The starting design is an antibody Fv modelled against dihydrofolate reductase from a Verrucomicrobiales bacterium. Structures and binding outcomes alike come from computation, and nothing here is measured.

Target sequence: MVEVTLIAAVSADGFISCGRGIPWDLPEDKKHFRAYAEKKWLLLGRVTHSEMSGWFRDHHPLVMTRDAGCKVTPGQCVASVEEALHLAESADQPELLVCGGSQIYAEAMPFADKLVITHVDRILGAGLPFPKIHRQSWEPVSRIIHGTDALHDISFEIITWRRVAALPGAGWTVGEAA

Starting design: VH: EVQLQESGPSLVKPSQTLSLTCSVTGDPLAANYISWIRKFPGNKLEYMGYIYKDGNKYYHPSLKSRISITRDTSKNQHYLQLSSVTTEDTATYYCANLLRHYWGEGTLVTVSA VL: DIVLTQSPATLSVTPGDSVSLSCRASQSISRKLHWYQQKSHESPRLLIKYLTMLVSGIPSRFSGSGSGTDFTLSINSVETEDFGMYFCQQVYNKPYTFGGGTKLEIK

Here is the predicted structure of the unmutated complex.
């Protein structure tokens, strides 16, 4: 079996970008992402794959697209999250790491077991969204706080979320909580 | 409009090889992953195996000595062969893409002397 | 092999009843459970994938619930088109296995 993890940096109001690139520069978050992604199988969109050209080392990128003629280097093309899971399982990978963009996060969220989210203390007002994290379905299990410093003019916190084990349909309602 | 269609003989004699073809139309992505499943009399479903576009295959351990799953990408066709059949292999045979969730119509194969 | 045990084998109901169909796994399979419907002379039709994900085009009266080994397909207000066979399938480990089925029939 393969654990599905979404990893993202998200503004206070739920956006991953403002449409004109990344609106913050967070060296410690970039370090966190590189460390977390090391040697892993990655699920991402064609645009994200292209933007990360030259970044990949010991990674195995899976590019999600409906284009049957898709060819990418490095990595390979898949048509669905389920196809990506098939490949990761066949390669005995313990984790499939979903790296965006917005559409890929939306399609992968129903499959996700874990979210590793950098919550950036910045309001963007508009942009490409990250799927809503419903507190009825997700609980925080760890938190790392990064205040402002010489290299960071914005504070942020990295929260690991796990999907709630007990599911609706057993005669009870998961309460809302902020 | 994806369509998967099984074809082949409906009657096979014991000890012969059962041979079926799965034809895929409507979306070339649907041919990337084809599984074979059979339903026995009495409604028992058995997953037989698959072939993926990179050539990786899987066979159910109980069938491994008798089964072959192959494909011809130029024809968008996949093939099931099951050797040394007995009456216990009588079933409705389906091809399916279980990653995109398309099923063929199924074809009944009767193994009888 | 992971064994899936479905109960009851047959469930007789009147349209409008709400029902629950059980599937139990011989070991934990996480959320890796699918539910299928198969009507007479038709191919299996996927209703629910990965425990709770309703497939596009499937009516919202169908829902899936459960945990690791005990799973339930619920149908709120059964309609005449719902009668037929229901199978669970685990996709946790190969070989992927199916339950023995539950026949939903008119009382």
């Amino acid at each position: 079996m393969v654990e599905v993890t979404l990893i993202a940096a998200v503004s206070a109001d739920g956006f991953i970008s403002c449409g004109r690139g990344i609106p913050w520069d967070l060296p410690e978050d970039k370090k966190h992402f590189r460390a977390y992604a090391e040697k892993k199988w990655l699920l991402l969109g064609r645009v994200t794959h292209s933007e990360m050209s030259g970044w990949f080392r010991d990674h195995h990128p899976l590019v999600m697209t409906r284009d049957a003629g898709c060819k990418v280097t490095p990595g390979q093309c898949v048509a669905s999250v389920e196809e990506a899971l098939h490949l990761a399982e066949s390669a005995d990978q313990p984790e499939l790491l979903v790296c965006g963009g917005s559409q890929i996060y939306a399609e992968a969220m129903p499959f996700a077991d874990k979210l590793v989210i950098t919550h950036v203390d910045r309001i963007l007002g508009a942009g490409l969204p990250f799927p809503k994290i419903h507190r009825q379905s997700w609980e925080p299990v760890s938190r790392i706080i990064h205040g402002t410093d010489a290299l960071h003019d914005i504070s942020f916190e990295i929260i690991t979320w796990r999907r709630v084990a007990a599911l609706p349909g057993a005669g009870w309602t998961v309460g809302e909580a902020a | 409009e994806v369509q998967l269609q099984e074809s082949g003989p409906s009657l096979v004699k014991p000890s012969q090889t059962l041979s079926l073809t799965c034809s895929v139309t409507g979306d070339p992505l649907a041919a990337n992953y084809i599984s074979w499943i059979r339903k026995f009399p009495g409604n028992k479903l058995e997953y037989m195996g698959y072939i993926y576009k990179d050539g990786n295959k899987y066979y159910h351990p109980s069938l491994k000595s008798r089964i072959s799953i192959t494909r011809d990408t130029s024809k968008n066709q996949h093939y099931l062969q099951l050797s040394s059949v007995t009456t216990e292999d009588t079933a409705t045979y389906y091809c399916a893409n279980l990653l995109r969730h398309y099923w063929g119509e199924g074809t009944l194969v009767t193994v009888s002397a | 092999d992971i064994v899936l045990t479905q109960s009851p084998a047959t469930l007789s109901v009147t349209p409008g009843d709400s029902v629950s169909l059980s599937c139990r796994a011989s070991q934990s399979i996480s959320r890796k459970l699918h539910w299928y419907q198969q009507k007479s002379h038709e191919s299996p039709r996927l209703l629910i994938k990965y425990l709770t994900m309703l497939v596009s085009g499937i009516p919202s009266r169908f829902s899936g619930s459960g945990s690791g080994t005990d799973f339930t397909l619920s149908i709120n207000s059964v309609e005449t088109e719902d009668f037929g066979m229901y199978f669970c399938q685990q996709v946790y480990n190969k070989p992927y296995t199916f339950g023995g089925g539950t026949k939903l029939e008119i009382k």

Numbering is sequential along each chain. H: and L: mark the binder's heavy and light chains, and unprefixed residues belong to the target.

The Fv sits on the helix bearing Glu82, Glu83 and His86. H:Tyr33, H:Tyr50, H:Tyr52 and H:Leu99 gather around His86. Glu83 takes a hydrogen bond from H:Tyr52 and a salt bridge from H:Lys53, while Glu82 pairs likewise with H:His101 and L:Lys49. To one side, H:Leu29 rests on Arg66, Ala68 and Ala79. To the other, the light chain reaches Pro110, Phe111, Arg163 and Met1.

The first variant puts histidine in place of L:Lys49, a framework residue, and predicted binding basically goes nowhere. The salt bridge to Glu82 becomes a hydrogen bond, which suggests that a polar partner can serve this carboxylate without a full charge. The starting sequence remains the working design.

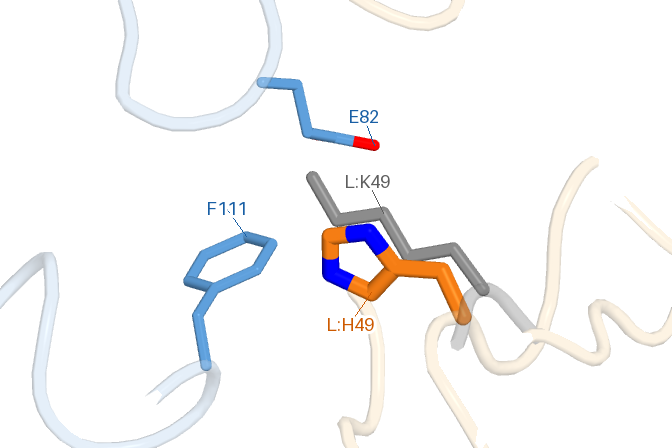
Histidine in place of L:Lys49 near Glu82 and Phe111, with the old side chain gray, the new one orange and target residues blue. The close-ups each come from a single predicted structure, whose polar contacts are dashed; the discussion ignores those that don't recur across predictions.

Serine in place of L:Arg31, in CDR-L1, is predicted to impair binding severely. The arginine lies against Arg163, an apparently awkward meeting of like charges, yet without it the Fv finds no reliable placement. The long side chain may supply packing that outweighs the repulsion, so it stays.

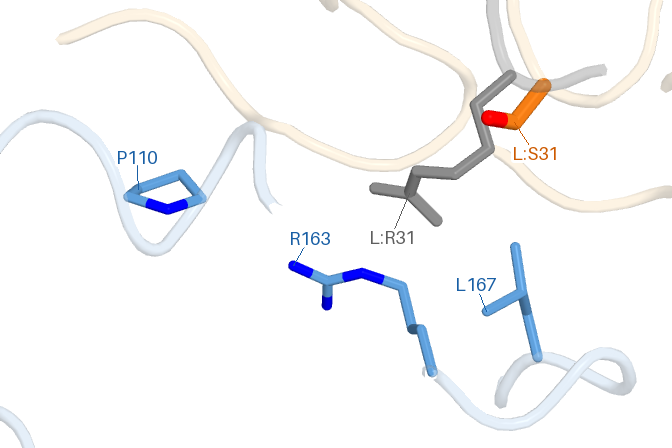
Serine in place of L:Arg31, with the variant laid onto the earlier pose beside Pro110, Arg163 and Leu167.

With glutamine in place of H:Asn32 and phenylalanine in place of L:Leu51, the modelled interface binds no differently. The asparagine grazes Glu83, and the longer glutamine merely brushes Ala68 as well. Neither residue at L:51 holds a contact. L:Arg31 gains a hydrogen bond to the Pro110 backbone without evident benefit, and neither substitution is kept.

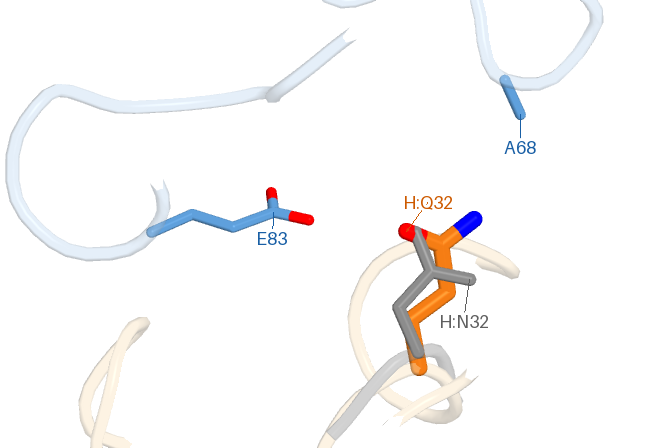
Glutamine in place of H:Asn32, near Ala68 and Glu83.

The next variant combines lysine in place of H:Leu99, tryptophan in place of H:Arg100, asparagine in place of L:Lys49 and arginine in place of L:Tyr96. Predicted recognition is far poorer, and the set is dropped. No dependable pose emerges. H:Arg100 and L:Tyr96 only skim the target in the working design, so losing the leucine's packing on Glu82, Glu83 and His86, or the lysine's salt bridge, seems likelier to matter. The effects cannot be separated, though.

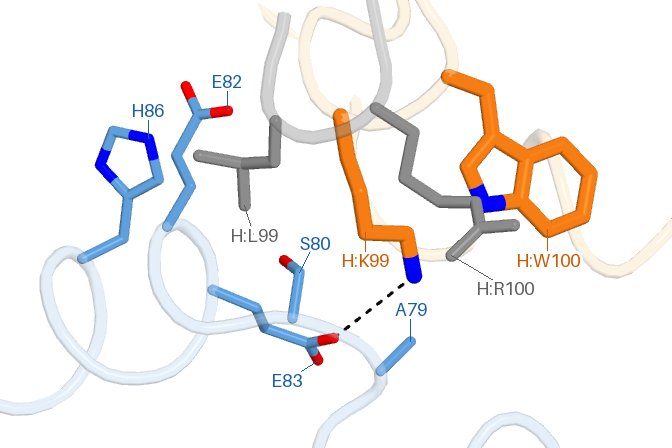
Lysine in place of H:Leu99 and tryptophan in place of H:Arg100, with Ala79, Ser80, Glu82, Glu83 and His86.

Histidine in place of H:Tyr50, in CDR-H2, brings a steep decline in predicted affinity. The tyrosine packs against His86, whereas the histidine makes no lasting contact and the Fv adopts a different pose. A smaller, more polar ring apparently cannot fill this spot, and the tyrosine is retained.

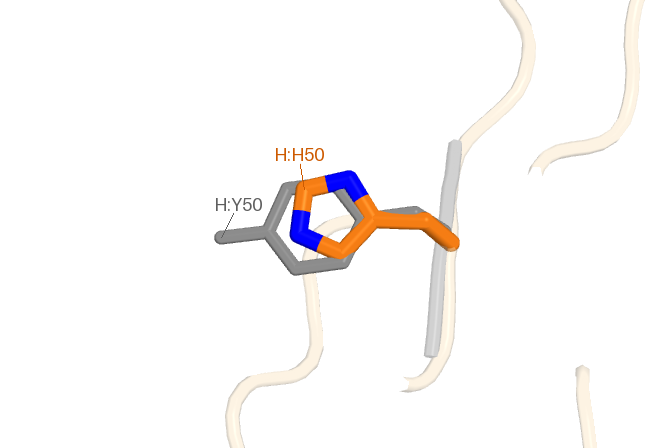
Histidine in place of H:Tyr50, with the old binder laid onto the new pose and no target residue near enough to draw.

If glutamate in place of L:Lys49 and proline in place of L:Leu51 are tested together, they should come out behind the working design. The salt bridge to Glu82 turns into a meeting of negative charges, and in the shifted pose H:His101 and L:Tyr50 stop packing on Glu82. L:Arg31 gains bonds to Asp113 and the Phe111 and Ala112 backbone, evidently too little to compensate. Repulsion is the natural explanation, although the proline, itself out of contact, could distort CDR-L2. Both are discarded.

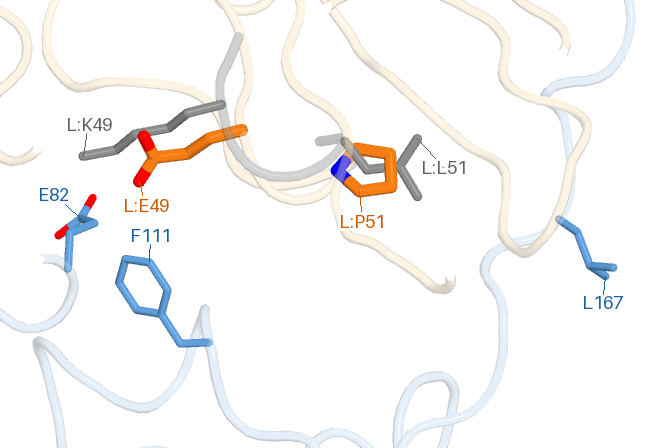
Glutamate in place of L:Lys49 and proline in place of L:Leu51, with Glu82, Phe111 and Leu167.

Tryptophan in place of L:Met53, with histidine in place of L:Tyr96, leaves predicted binding essentially where it is. The tryptophan covers Pro110 and Phe111 just as the methionine does. The histidine turns a glancing contact with Glu89 into a hydrogen bond, and L:Lys94 gains one to Ser90. Exposed hydrogen bonds compete with water, which may be why these add little. The working design is unchanged.

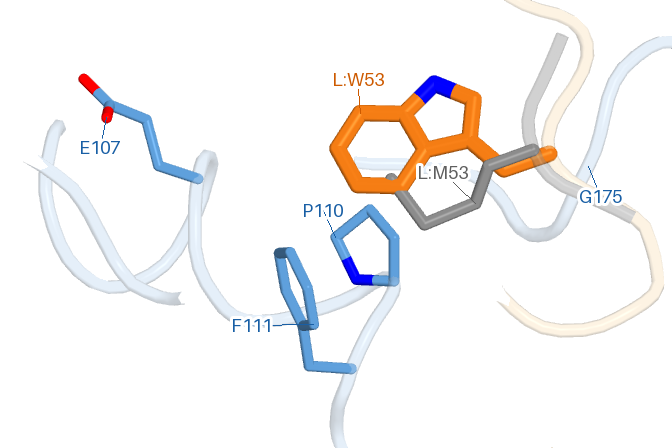
Tryptophan in place of L:Met53, among Glu107, Pro110, Phe111 and Gly175.

Another variant carries aspartate in place of H:Leu29, glutamine in place of H:Tyr50, glycine in place of L:Tyr50 and lysine in place of L:Tyr92. The likely effect is a large impairment, so none is adopted. Packing side chains disappear from beside Ala68, His86, Phe111 and Met1 all at once, and the complex has no trustworthy pose. The earlier result at H:Tyr50 makes that position a suspect, but any of these losses could contribute.

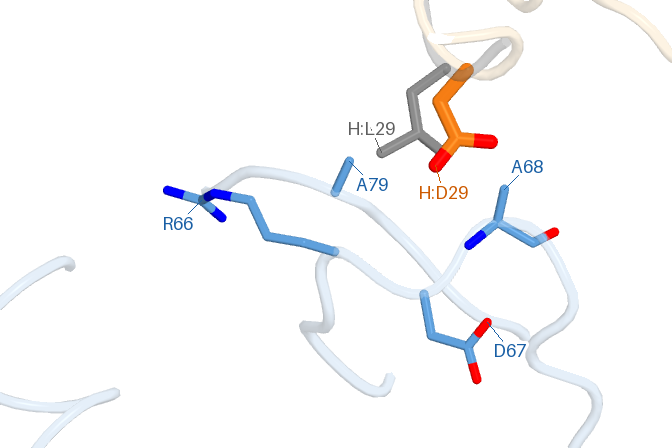
Aspartate in place of H:Leu29, with the variant laid onto the earlier pose beside Arg66, Asp67, Ala68 and Ala79.

For valine in place of L:Met53, the interface is predicted to bind about as well as before. The shorter side chain keeps Pro110 and trades Phe111 for Val174, while H:His101 loses its packing on Glu82. This patch seems to accept nonpolar groups of quite different sizes. Methionine stays.

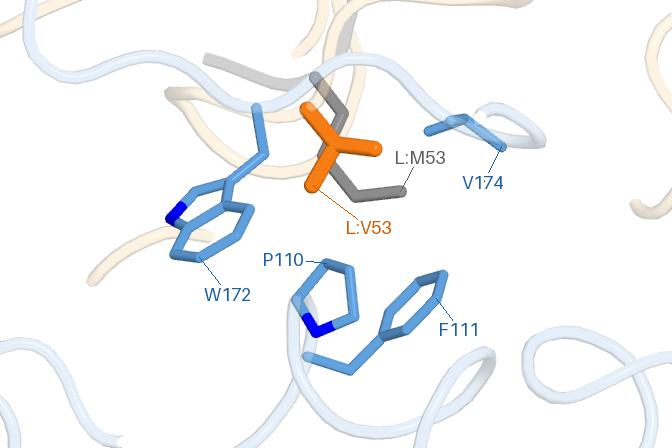
Valine in place of L:Met53, with Pro110, Phe111, Trp172 and Val174.

With tyrosine in place of H:His101 and serine in place of L:Leu54, predicted recognition is better, and this becomes the working design. Like the histidine, the tyrosine in CDR-H3 both packs on Glu82 and hydrogen-bonds to it. Position L:54 has no stable contact before or after. L:Arg31 picks up the Pro110 backbone, while H:Leu29 leaves Ala79 and H:Lys53 loses a hydrogen bond to the Cys77 backbone. The larger ring may fit Glu82 better, but neither substitution can be credited alone.

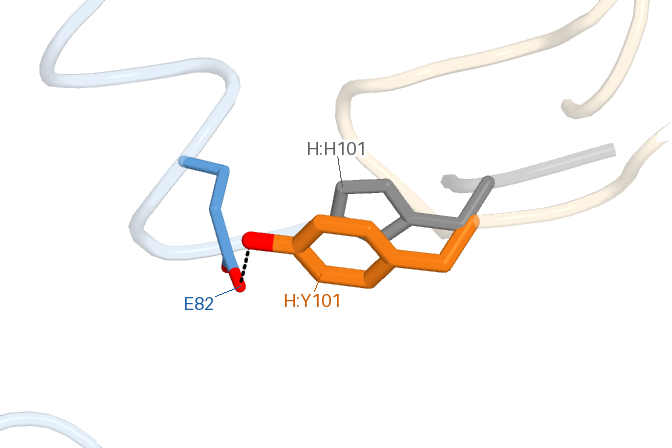
Tyrosine in place of H:His101, beside Glu82.

Aspartate in place of L:Met53 lowers predicted affinity relative to the new working design. It still touches Pro110 but gives up Phe111, and L:Arg31 loses its Pro110 bond, though H:Leu29 regains Ala79. Since valine also loses Phe111 and is tolerated, the likelier problem is a carboxylate against a nonpolar surface. The substitution is dropped.

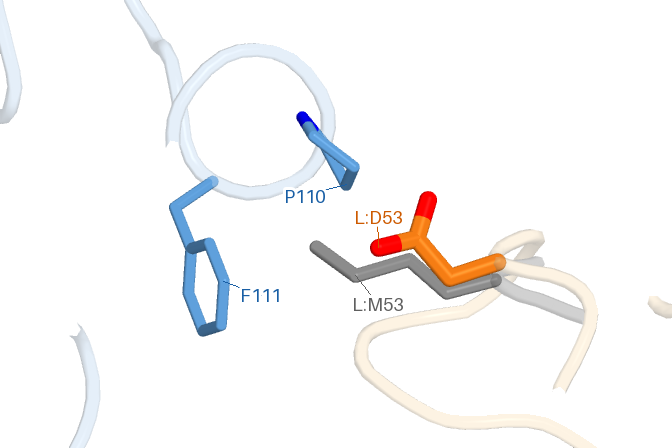
Aspartate in place of L:Met53, next to Pro110 and Phe111.

Phenylalanine in place of L:Thr52, in CDR-L2, is expected to come out ahead, and it is carried forward. Neither side chain makes a consistent contact here, so direct packing does not explain the gain. The pose shifts, returning H:Leu29 to Ala79 and letting L:Arg31 exchange its Pro110 bond for a salt bridge with Asp113. The benefit may come from this resettling.

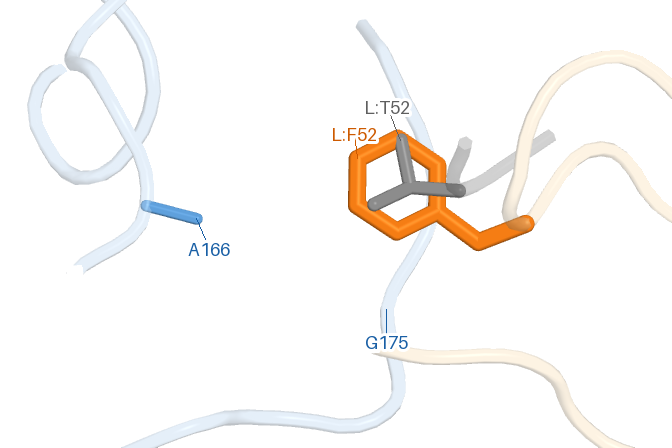
Phenylalanine in place of L:Thr52, with Ala166 and Gly175.

Serine in place of L:Asn93 basically leaves predicted binding unmoved. Neither of these small polar residues in CDR-L3 engages the target, so there seems little to gain or lose, and the asparagine remains.

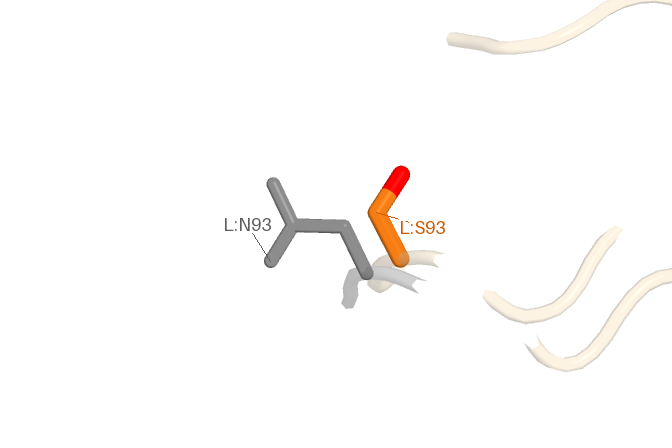
Serine in place of L:Asn93, with no target residue close enough to show.

Aspartate in place of H:Asn32, threonine in place of H:Lys57, arginine in place of L:Lys32 and alanine in place of L:Leu51 together give a probable improvement, and all are kept. Where L:Lys32 only grazes Met1, the arginine packs on it, hydrogen-bonds to the Val2 backbone and forms a salt bridge with Glu89. Its broad guanidinium group can serve several partners, making it the most plausible contributor, though it is not tested alone. The aspartate sits near the like-charged Glu83, and H:57 and L:51 stay out of contact. As the pose shifts, L:Arg31 gains the Ala112 backbone, H:Leu29 leaves Ala79, and the H:Leu99 backbone loses a hydrogen bond to Ser80.

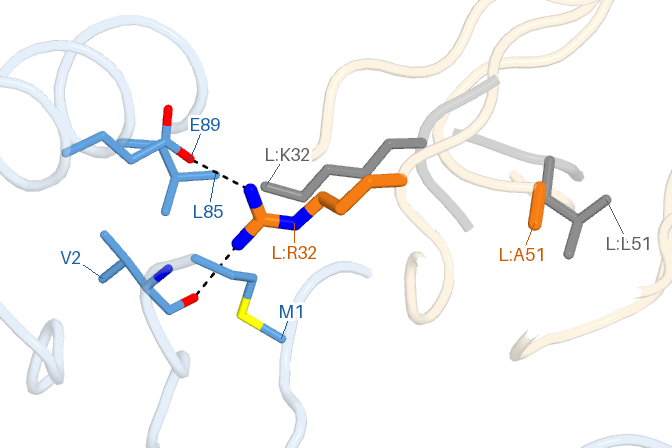
Arginine in place of L:Lys32 and alanine in place of L:Leu51, with Met1, Val2, Leu85 and Glu89.

This last variant is the best overall, with a confidently modelled interface and far better predicted binding than the start. It carries H:Asp32, H:Thr57, H:Tyr101, L:Arg32, L:Ala51, L:Phe52 and L:Ser54, and in this complex L:Phe52 does rest on Pro110.

Final design: VH: EVQLQESGPSLVKPSQTLSLTCSVTGDPLAADYISWIRKFPGNKLEYMGYIYKDGNTYYHPSLKSRISITRDTSKNQHYLQLSSVTTEDTATYYCANLLRYYWGEGTLVTVSA VL: DIVLTQSPATLSVTPGDSVSLSCRASQSISRRLHWYQQKSHESPRLLIKYAFMSVSGIPSRFSGSGSGTDFTLSINSVETEDFGMYFCQQVYNKPYTFGGGTKLEIK

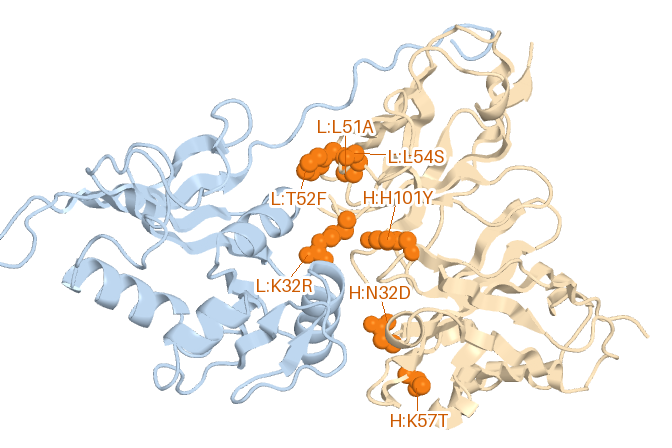
The whole final complex, with the target pale blue, the binder pale orange and side chains that differ from the start as orange spheres.

For this target, the predictions favor aromatic and aliphatic packing around His86, from H:Tyr33, H:Tyr52, H:Leu99 and especially H:Tyr50. They favor hydrogen-bond donors or positive charges facing the helix's glutamates: H:Tyr101 and lysine or histidine at L:49 for Glu82, H:Tyr52 and H:Lys53 for Glu83, and L:Arg32 for Glu89. Arginine suits L:31, where it can reach Asp113 and the neighbouring backbone despite Arg163. Beside Pro110, they favor phenylalanine at L:52 and a nonpolar residue of almost any size at L:53.

The predictions argue against shrinking H:Tyr50 or L:Arg31, placing acid at L:53 or probably L:49, and stripping several packing residues at once. Nearby like charges are not always a reason to redesign, since the best model tolerates them at L:Arg31, H:Asp32 and H:Arg100.